Reading a nanobody interface on yeast Scs2

A phenylalanine sits on a loop in the MSP domain of Scs2, a vesicle-associated membrane protein-associated protein from Saccharomyces cerevisiae. Its ring, just after a proline and a lysine, lay at the heart of the site covered by the 116-residue nanobody examined here. All the structures and effects below were predicted by computer, and none was checked in the lab.

Target sequence: AVEISPDVLVYKSPLTEQSTEYASISNNSDQTIAFKVKTTAPKFYCVRPNAAVVAPGETIQVQVIFLGLTEEPAADFKCRDKFLVITLPSPYDLNGKAVADVWSDLEAEFKQQAISKKIKVKYL

Starting nanobody: QLQLVESGGGLVQAGGSMRLSCAASGSVSGYIMGWHRQAPGKQRELVAAIKDGRTIHDDSVKGRFTISRDNTKNTVYLQMNSLKVEDTAVYYCARHKDDLYDEFYWGQGTQVTVSS

Predicted starting complex, target first:
Amino acid sequence: AVEISPDVLVYKSPLTEQSTEYASISNNSDQTIAFKVKTTAPKFYCVRPNAAVVAPGETIQVQVIFLGLTEEPAADFKCRDKFLVITLPSPYDLNGKAVADVWSDLEAEFKQQAISKKIKVKYL
Amino acid sequence: QLQLVESGGGLVQAGGSMRLSCAASGSVSGYIMGWHRQAPGKQRELVAAIKDGRTIHDDSVKGRFTISRDNTKNTVYLQMNSLKVEDTAVYYCARHKDDLYDEFYWGQGTQVTVSS
């Protein structure tokens, strides 16, 4: 099984400074997977890596770098930013190609085996 | 199809101020709205973005430029103060197309020229 955590990324004050939180993708299957990370707020975060392969039995950490706001938001601001992590089987050698270059081919063949998770964002 | 129309550009002396406007043919509320610029021979780069009252500004413009919006007029602004010759560029307004994709609608751009 593929496991993706956490359910919620929490960024603490000061929200005016860059800070990094982490998501984990664990490939507990016997097949290589590829993943891709999407977001509702692409200009506010930097995701590293935003796509990669994960070998059987491996866990990868994804840096989700909050870039820092110009000023602190109101104390009662409720962040609605989301990330979507999508995984697909990736059983073929990529031959030096990036996951982004083969993603549509993987979708075409393996759509029914896709696993996805939405990750919410909270400010504290 | 969303249309974005920039205005307010032109020639300005170094140290001066200028306000750019971007009128949208549809809603700007809830979307990422942004200003990008492209100087001759350079790639288009983010200047500032706004979503849900939150803003981010590129380090090169922090303290000098301010993005804002008026949701009732479907308009986004860029207030530019303390202008430098290095700010000379075509400025483009952008709106995010979709919640989960990094694709944007773009305006035609407005030229800003800062003379010494």
């Amino acid at each position: 099984a593929v496991e993706i955590s956490p359910d919620v990324l929490v960024y603490k004050s000061p929200l005016t400074e860059q800070s990094t939180e982490y998501a984990s993708i664990s490939n507990n299957s016997d097949q290589t997977i590829a993943f891709k990370v999407k977001t509702t707020a692409p200009k506010f975060y930097c995701v590293r890596p935003n796509a990669a392969v994960v070998a059987p039995g491996e866990t990868i950490q994804v840096q989700v770098i909050f870039l820092g706001l110009t000023e602190e938001p109101a104390a009662d601001f409720k962040c609605r930013d989301k990330f979507l992590v999508i995984t697909l089987p990736s059983p073929y050698d990529l031959n030096g190609k990036a996951v982004a270059d083969v993603w549509s081919d993987l979708e075409a063949e393996f759509k029914q085996q896709a696993i996805s998770k939405k990750i919410k964002v909270k400010y504290l | 199809q969303l249309q974005l129309v920039e205005s307010g550009g032109g020639l300005v002396q170094a140290g001066g101020s200028m306000r750019l406007s971007c009128a949208a043919s549809g809603s700007v509320s809830g979307y990422i709205m942004g200003w990008h610029r492209q100087a001759p021979g350079k790639q288009r780069e983010l200047v500032a973005a706004i979503k849900d009252g939150r803003t981010i500004h590129d380090d090169s413009v922090k303290g000098r430029f301010t993005i804002s919006r008026d949701n009732t007029k479907n308009t986004v602004y860029l207030q530019m103060n303390s202008l430098k010759v290095e700010d000379t560029a075509v400025y483009y307004c952008a709106r995010h197309k979709d919640d989960l994709y990094d694709e944007f609608y773009w305006g035609q751009g407005t030229q800003v020229t800062v003379s010494s």

Residues are numbered sequentially along each chain, not by an antibody convention. Each variant was made from, and compared with, the best design so far, called the reference.

The first variant was I56R+L100F. In the starting nanobody, Ile56 in CDR2 rested against the target's Phe44 and Leu67, while Leu100 in CDR3 touched Thr40 and Leu84. The predicted effect was probably negative, so the start remained the reference. Arg56 hydrogen-bonded to the backbone of the target's Lys43, and Phe100 spread over a wider patch than leucine had. These added contacts did not explain the result.

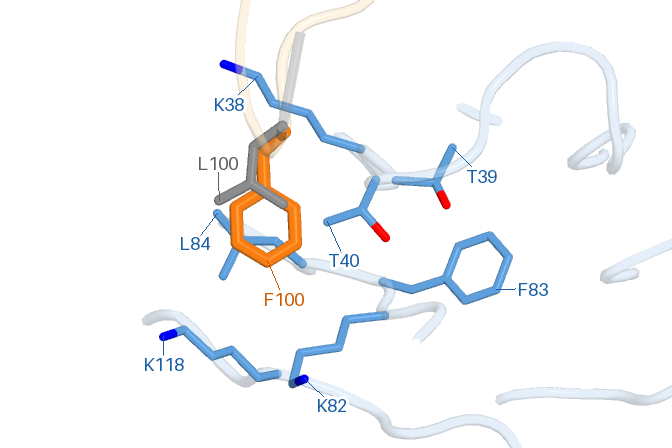
L100F beside target residues including Lys38, Thr40 and Leu84, with the old side chain gray, the new one orange and the target blue. In every panel, a dashed line is a polar contact in that particular model; the discussion ignores those that don't recur across predictions.

Next came I32V+I56G+D102E. Ile32 in CDR1 lay against the target's Ala41, Pro42 and Phe44, Ile56 against Phe44 and Leu67, and Asp102 in CDR3 against Pro42. The predicted effect was strongly negative, and the variant was dropped. Val32 and Gly56 only grazed the target, while Glu102 moved to its Lys38 and Thr39. Stripping hydrophobic cover from Phe44 may have been costly, though no single mutation could be blamed.

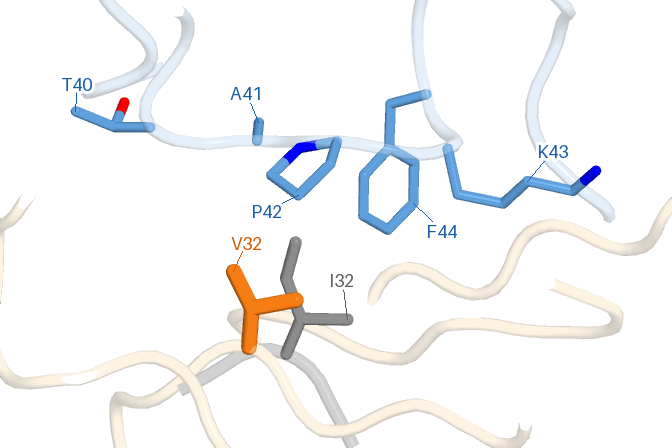
I32V beside the target loop from Thr40 to Phe44.

K51Y+L100F replaced a CDR2 lysine that leaned on the target's Phe44, along with the leucine over Thr40 and Leu84. This time the predicted effect was positive, and both mutations entered the reference. Tyr51 touched Ala41 as well as Phe44. Phe100 reached the target's Lys38, Thr39, Thr40, Lys82, Phe83, Leu84 and Lys118. Lysines have long hydrocarbon stems, so even this charged patch could plausibly suit an aromatic ring.

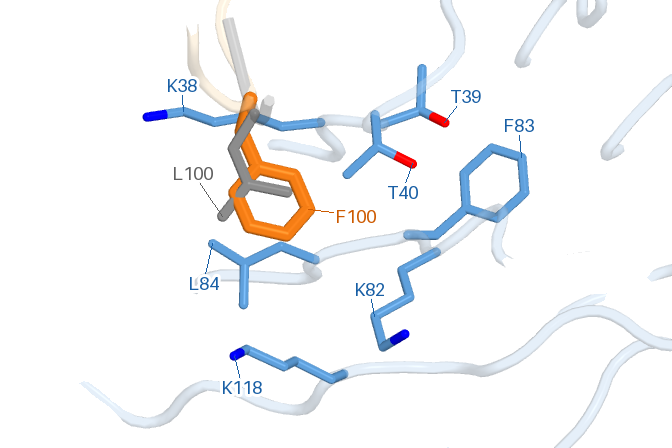
L100F among the target's Lys38 to Thr40, Lys82 to Leu84, and Lys118.

I56R was then made alone, replacing the isoleucine on the target's Phe44 and Leu67. A slightly positive predicted effect carried it into the reference. Arg56 kept both contacts, added Gly68 and hydrogen-bonded to the Lys43 backbone. Its stem probably stood in for isoleucine while its tip found a polar partner. This design differed from the first variant only by K51Y, which suggested that the tyrosine mattered.

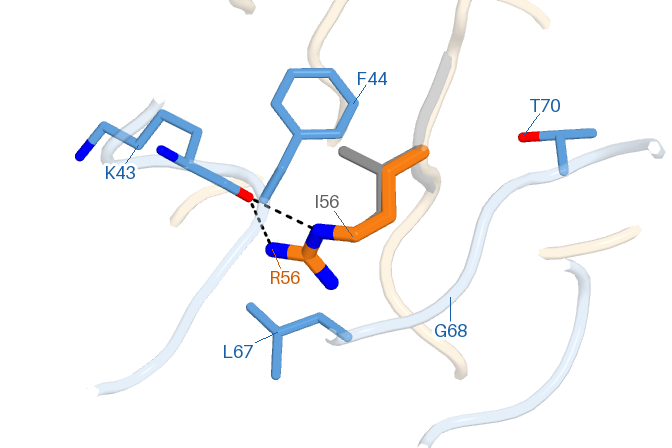
I56R with the target's Lys43, Phe44, Leu67, Gly68 and Thr70.

R54L+F100L changed both CDR2 and CDR3. Arg54 had formed a salt bridge with the target's Asp81, hydrogen-bonded to Tyr123 and lain against Leu69 and Phe77, while Phe100 covered the patch around Leu84. The predicted effect was negative by a wide margin, and the reference stood. The nanobody could no longer be placed reliably on the target, perhaps because two anchors had gone at once.

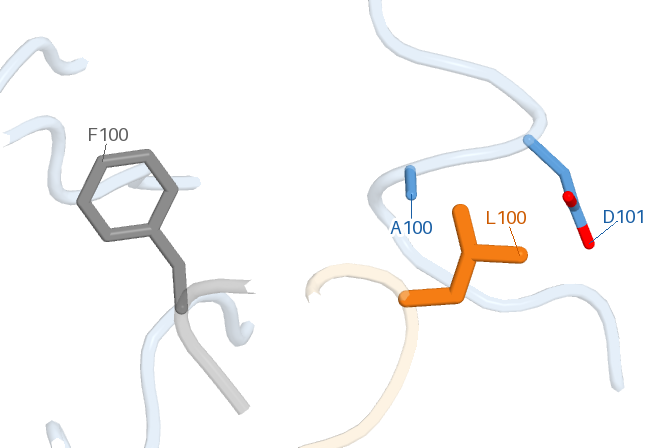
F100L with the old binder overlaid on the new pose, near the target's Ala100 and Asp101.

In I32Q+T55I+H96F, the outgoing Ile32 had touched the target's Ala41, Pro42 and Lys43, Thr55 had hydrogen-bonded to Thr70, and His96 in CDR3 had met Pro42. The predicted effect was roughly neutral, and nothing was kept. Gln32 bonded to the Lys43 backbone, Phe96 added Thr40, and Ile55 retained only the backbone-to-backbone bond with Thr70. Gains and losses may have cancelled.

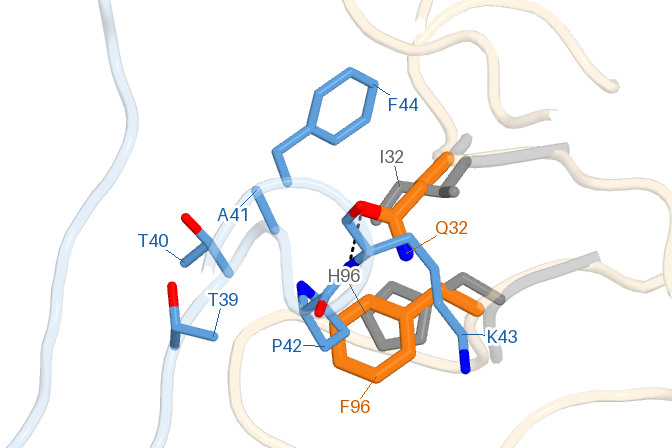
I32Q and H96F along the target's Thr39 to Phe44.

F100L alone took the ring off the target patch around Lys38, Lys82 and Leu84. Its predicted effect was negative, so Phe100 stayed. Leucine reached only Thr40 and Leu84, which supported the value of the broader aromatic surface. Because the loss was smaller than with R54L+F100L, Arg54 appeared to matter too.

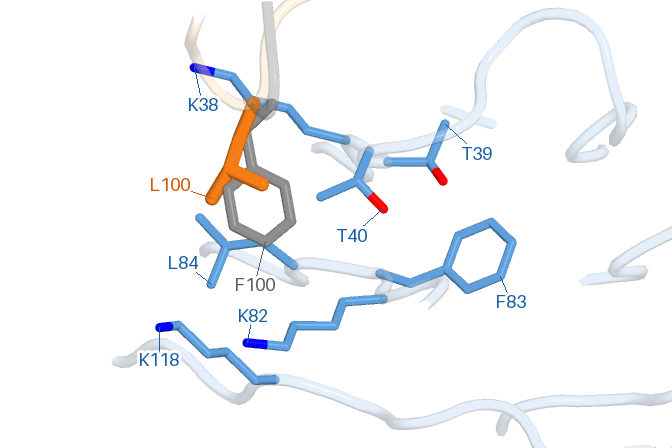
F100L against target residues including Lys38, Thr40, Lys82 and Leu84.

I32V+G53S+H96P altered Ile32 and His96, both next to the target's Pro42, and Gly53, a CDR2 residue with no lasting contact. The predicted effect came out positive, and all three were carried forward. Val32 touched the whole stretch from Ala41 to Phe44, while Ser53 merely brushed Phe77 and Pro96 brushed Pro42. Elsewhere, the nanobody's Tyr101 gained a backbone bond to the target's Thr39, and its Asp102 a salt bridge to Lys36. Proline may have reshaped CDR3, but its share was not isolated.

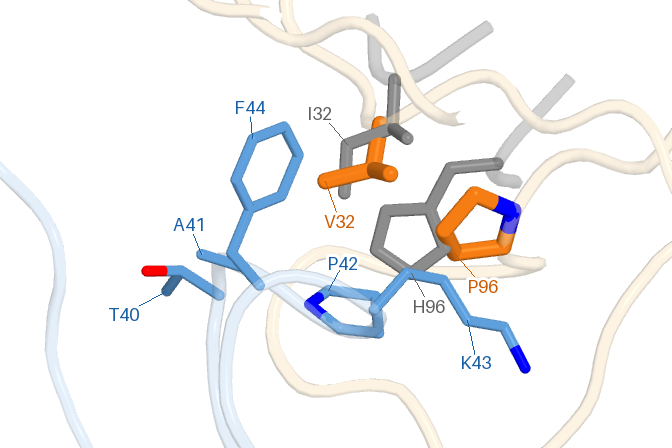
I32V and H96P beside the target's Thr40 to Phe44.

T55F exchanged the CDR2 threonine that hydrogen-bonded to the target's Thr70. With essentially no predicted effect, it was left behind. Phe55 kept the backbone-to-backbone bond and lay against Thr70 and Glu71. That bond had also survived with isoleucine, so the main chain seemed more important here than the side chain.

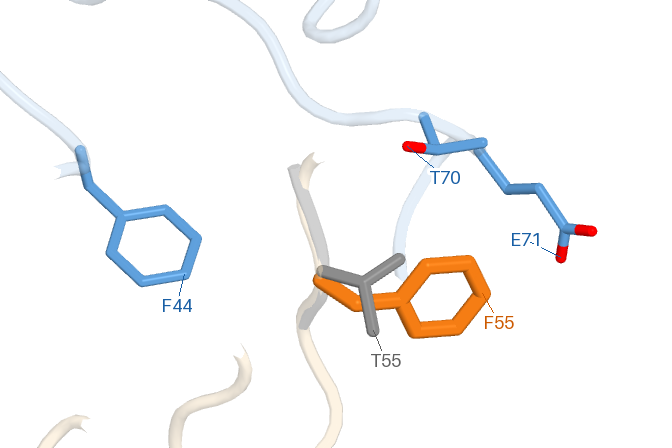
T55F with the target's Phe44, Thr70 and Glu71.

D52E+S53G involved two CDR2 neighbors of the target's Phe77, which Asp52 leaned on and Ser53 only skimmed. The predicted effect was about neutral, and the reference was unchanged. Glu52 approached the like-charged Asp81 of the target, and Gly53 made no stable contact. The serine therefore looked dispensable, at least in this pairing.

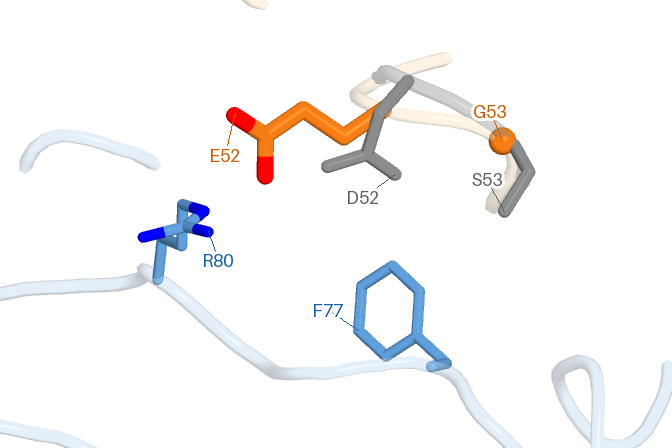
D52E and S53G near the target's Phe77 and Arg80.

R54W replaced the arginine that linked the target's Asp81 and Tyr123. The result was a large negative predicted effect, and Arg54 was retained. As with the variant carrying leucine here, no dependable binding arrangement emerged. Hydrophobic bulk apparently could not substitute for arginine's charge and hydrogen bonding.

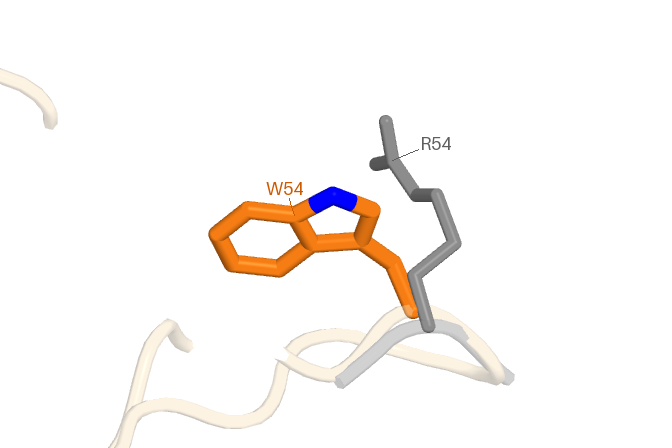
R54W with the old binder overlaid on the new pose and no target residue near enough to draw.

Y101S shortened a CDR3 residue that touched the target's Thr39 and Pro42 and shared a backbone bond with Thr39. The predicted effect was positive, making this the new reference. Ser101 had no persistent contact, and the nanobody's Asp102 lost a salt bridge to the target's Lys38. The contacts offered no explanation for the gain.

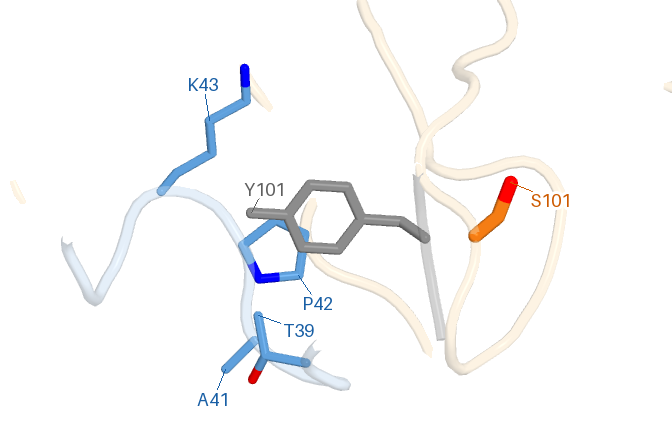
Y101S with the target's Thr39, Ala41, Pro42 and Lys43.

A49M enlarged a CDR2 alanine lying against the target's Phe44. Here the predicted effect was negative, and alanine stayed. Met49 touched Lys43 and Phe44, but the nanobody's Val32 and Leu46 both lost contact with Lys43, and Asp102 lost its bridge to Lys36. The longer side chain probably crowded a snug fit.

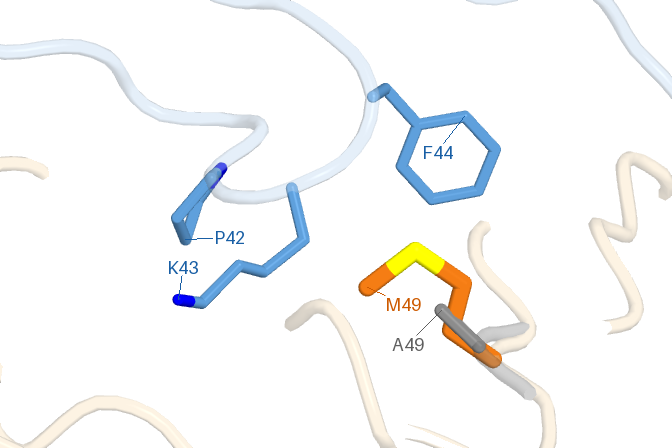
A49M beside the target's Pro42, Lys43 and Phe44.

A49M+D52Y+R56M combined that mutation with changes to Asp52, on the target's Phe77, and Arg56, which by now bonded to the backbones of both Lys43 and Gly68. The predicted effect was strongly negative, and none was kept. Met49 touched only Lys43, Tyr52 met Arg80, and Met56 lay on Lys43 and Phe44 without those hydrogen bonds. The nanobody's Val32 also came away from Ala41, Pro42 and Lys43, suggesting that the interface had shifted.

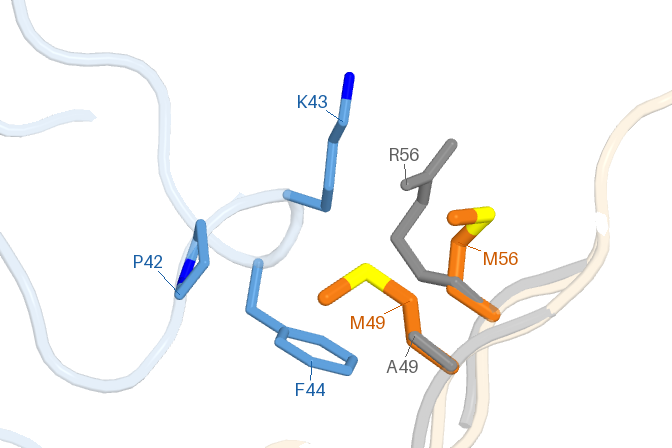
R56M and A49M near the target's Pro42, Lys43 and Phe44, with the old binder overlaid on the new pose.

The best design overall was thus I32V+K51Y+G53S+I56R+H96P+L100F+Y101S. Relative to the start, its predicted effect was strongly positive, and its interface was modelled with confidence.

Final nanobody: QLQLVESGGGLVQAGGSMRLSCAASGSVSGYVMGWHRQAPGKQRELVAAIYDSRTRHDDSVKGRFTISRDNTKNTVYLQMNSLKVEDTAVYYCARPKDDFSDEFYWGQGTQVTVSS

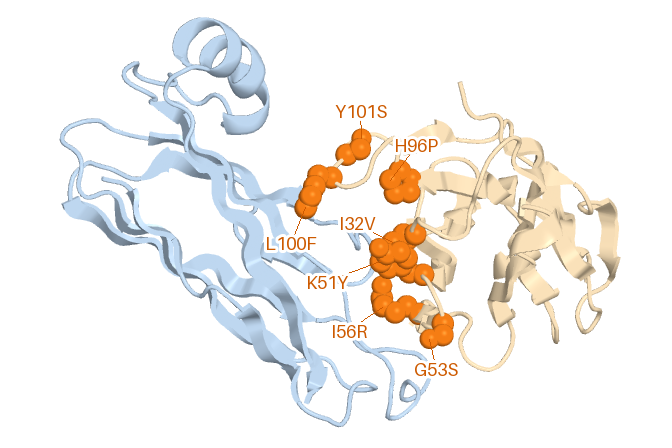
The final complex, with the target pale blue, the nanobody pale orange and the side chains that differ from the start as orange spheres.

Against this target, the predictions favored arginine at nanobody position 54 to engage the target's Asp81 and Tyr123, and an aromatic ring at 100 to cover the lysine-rich patch around Leu84. Around the target's Phe44, they favored a small residue at 49, a compact hydrophobic one at 32, tyrosine at 51 and, more modestly, arginine at 56 to reach backbone groups. Position 55 accepted varied side chains while keeping its backbone bond to the target's Thr70, and serine was preferred to tyrosine at 101. The changes to avoid were hydrophobic replacements for Arg54, a smaller residue at 100, extra bulk at 49 and, on the evidence of combined mutations only, glycine or methionine at 56.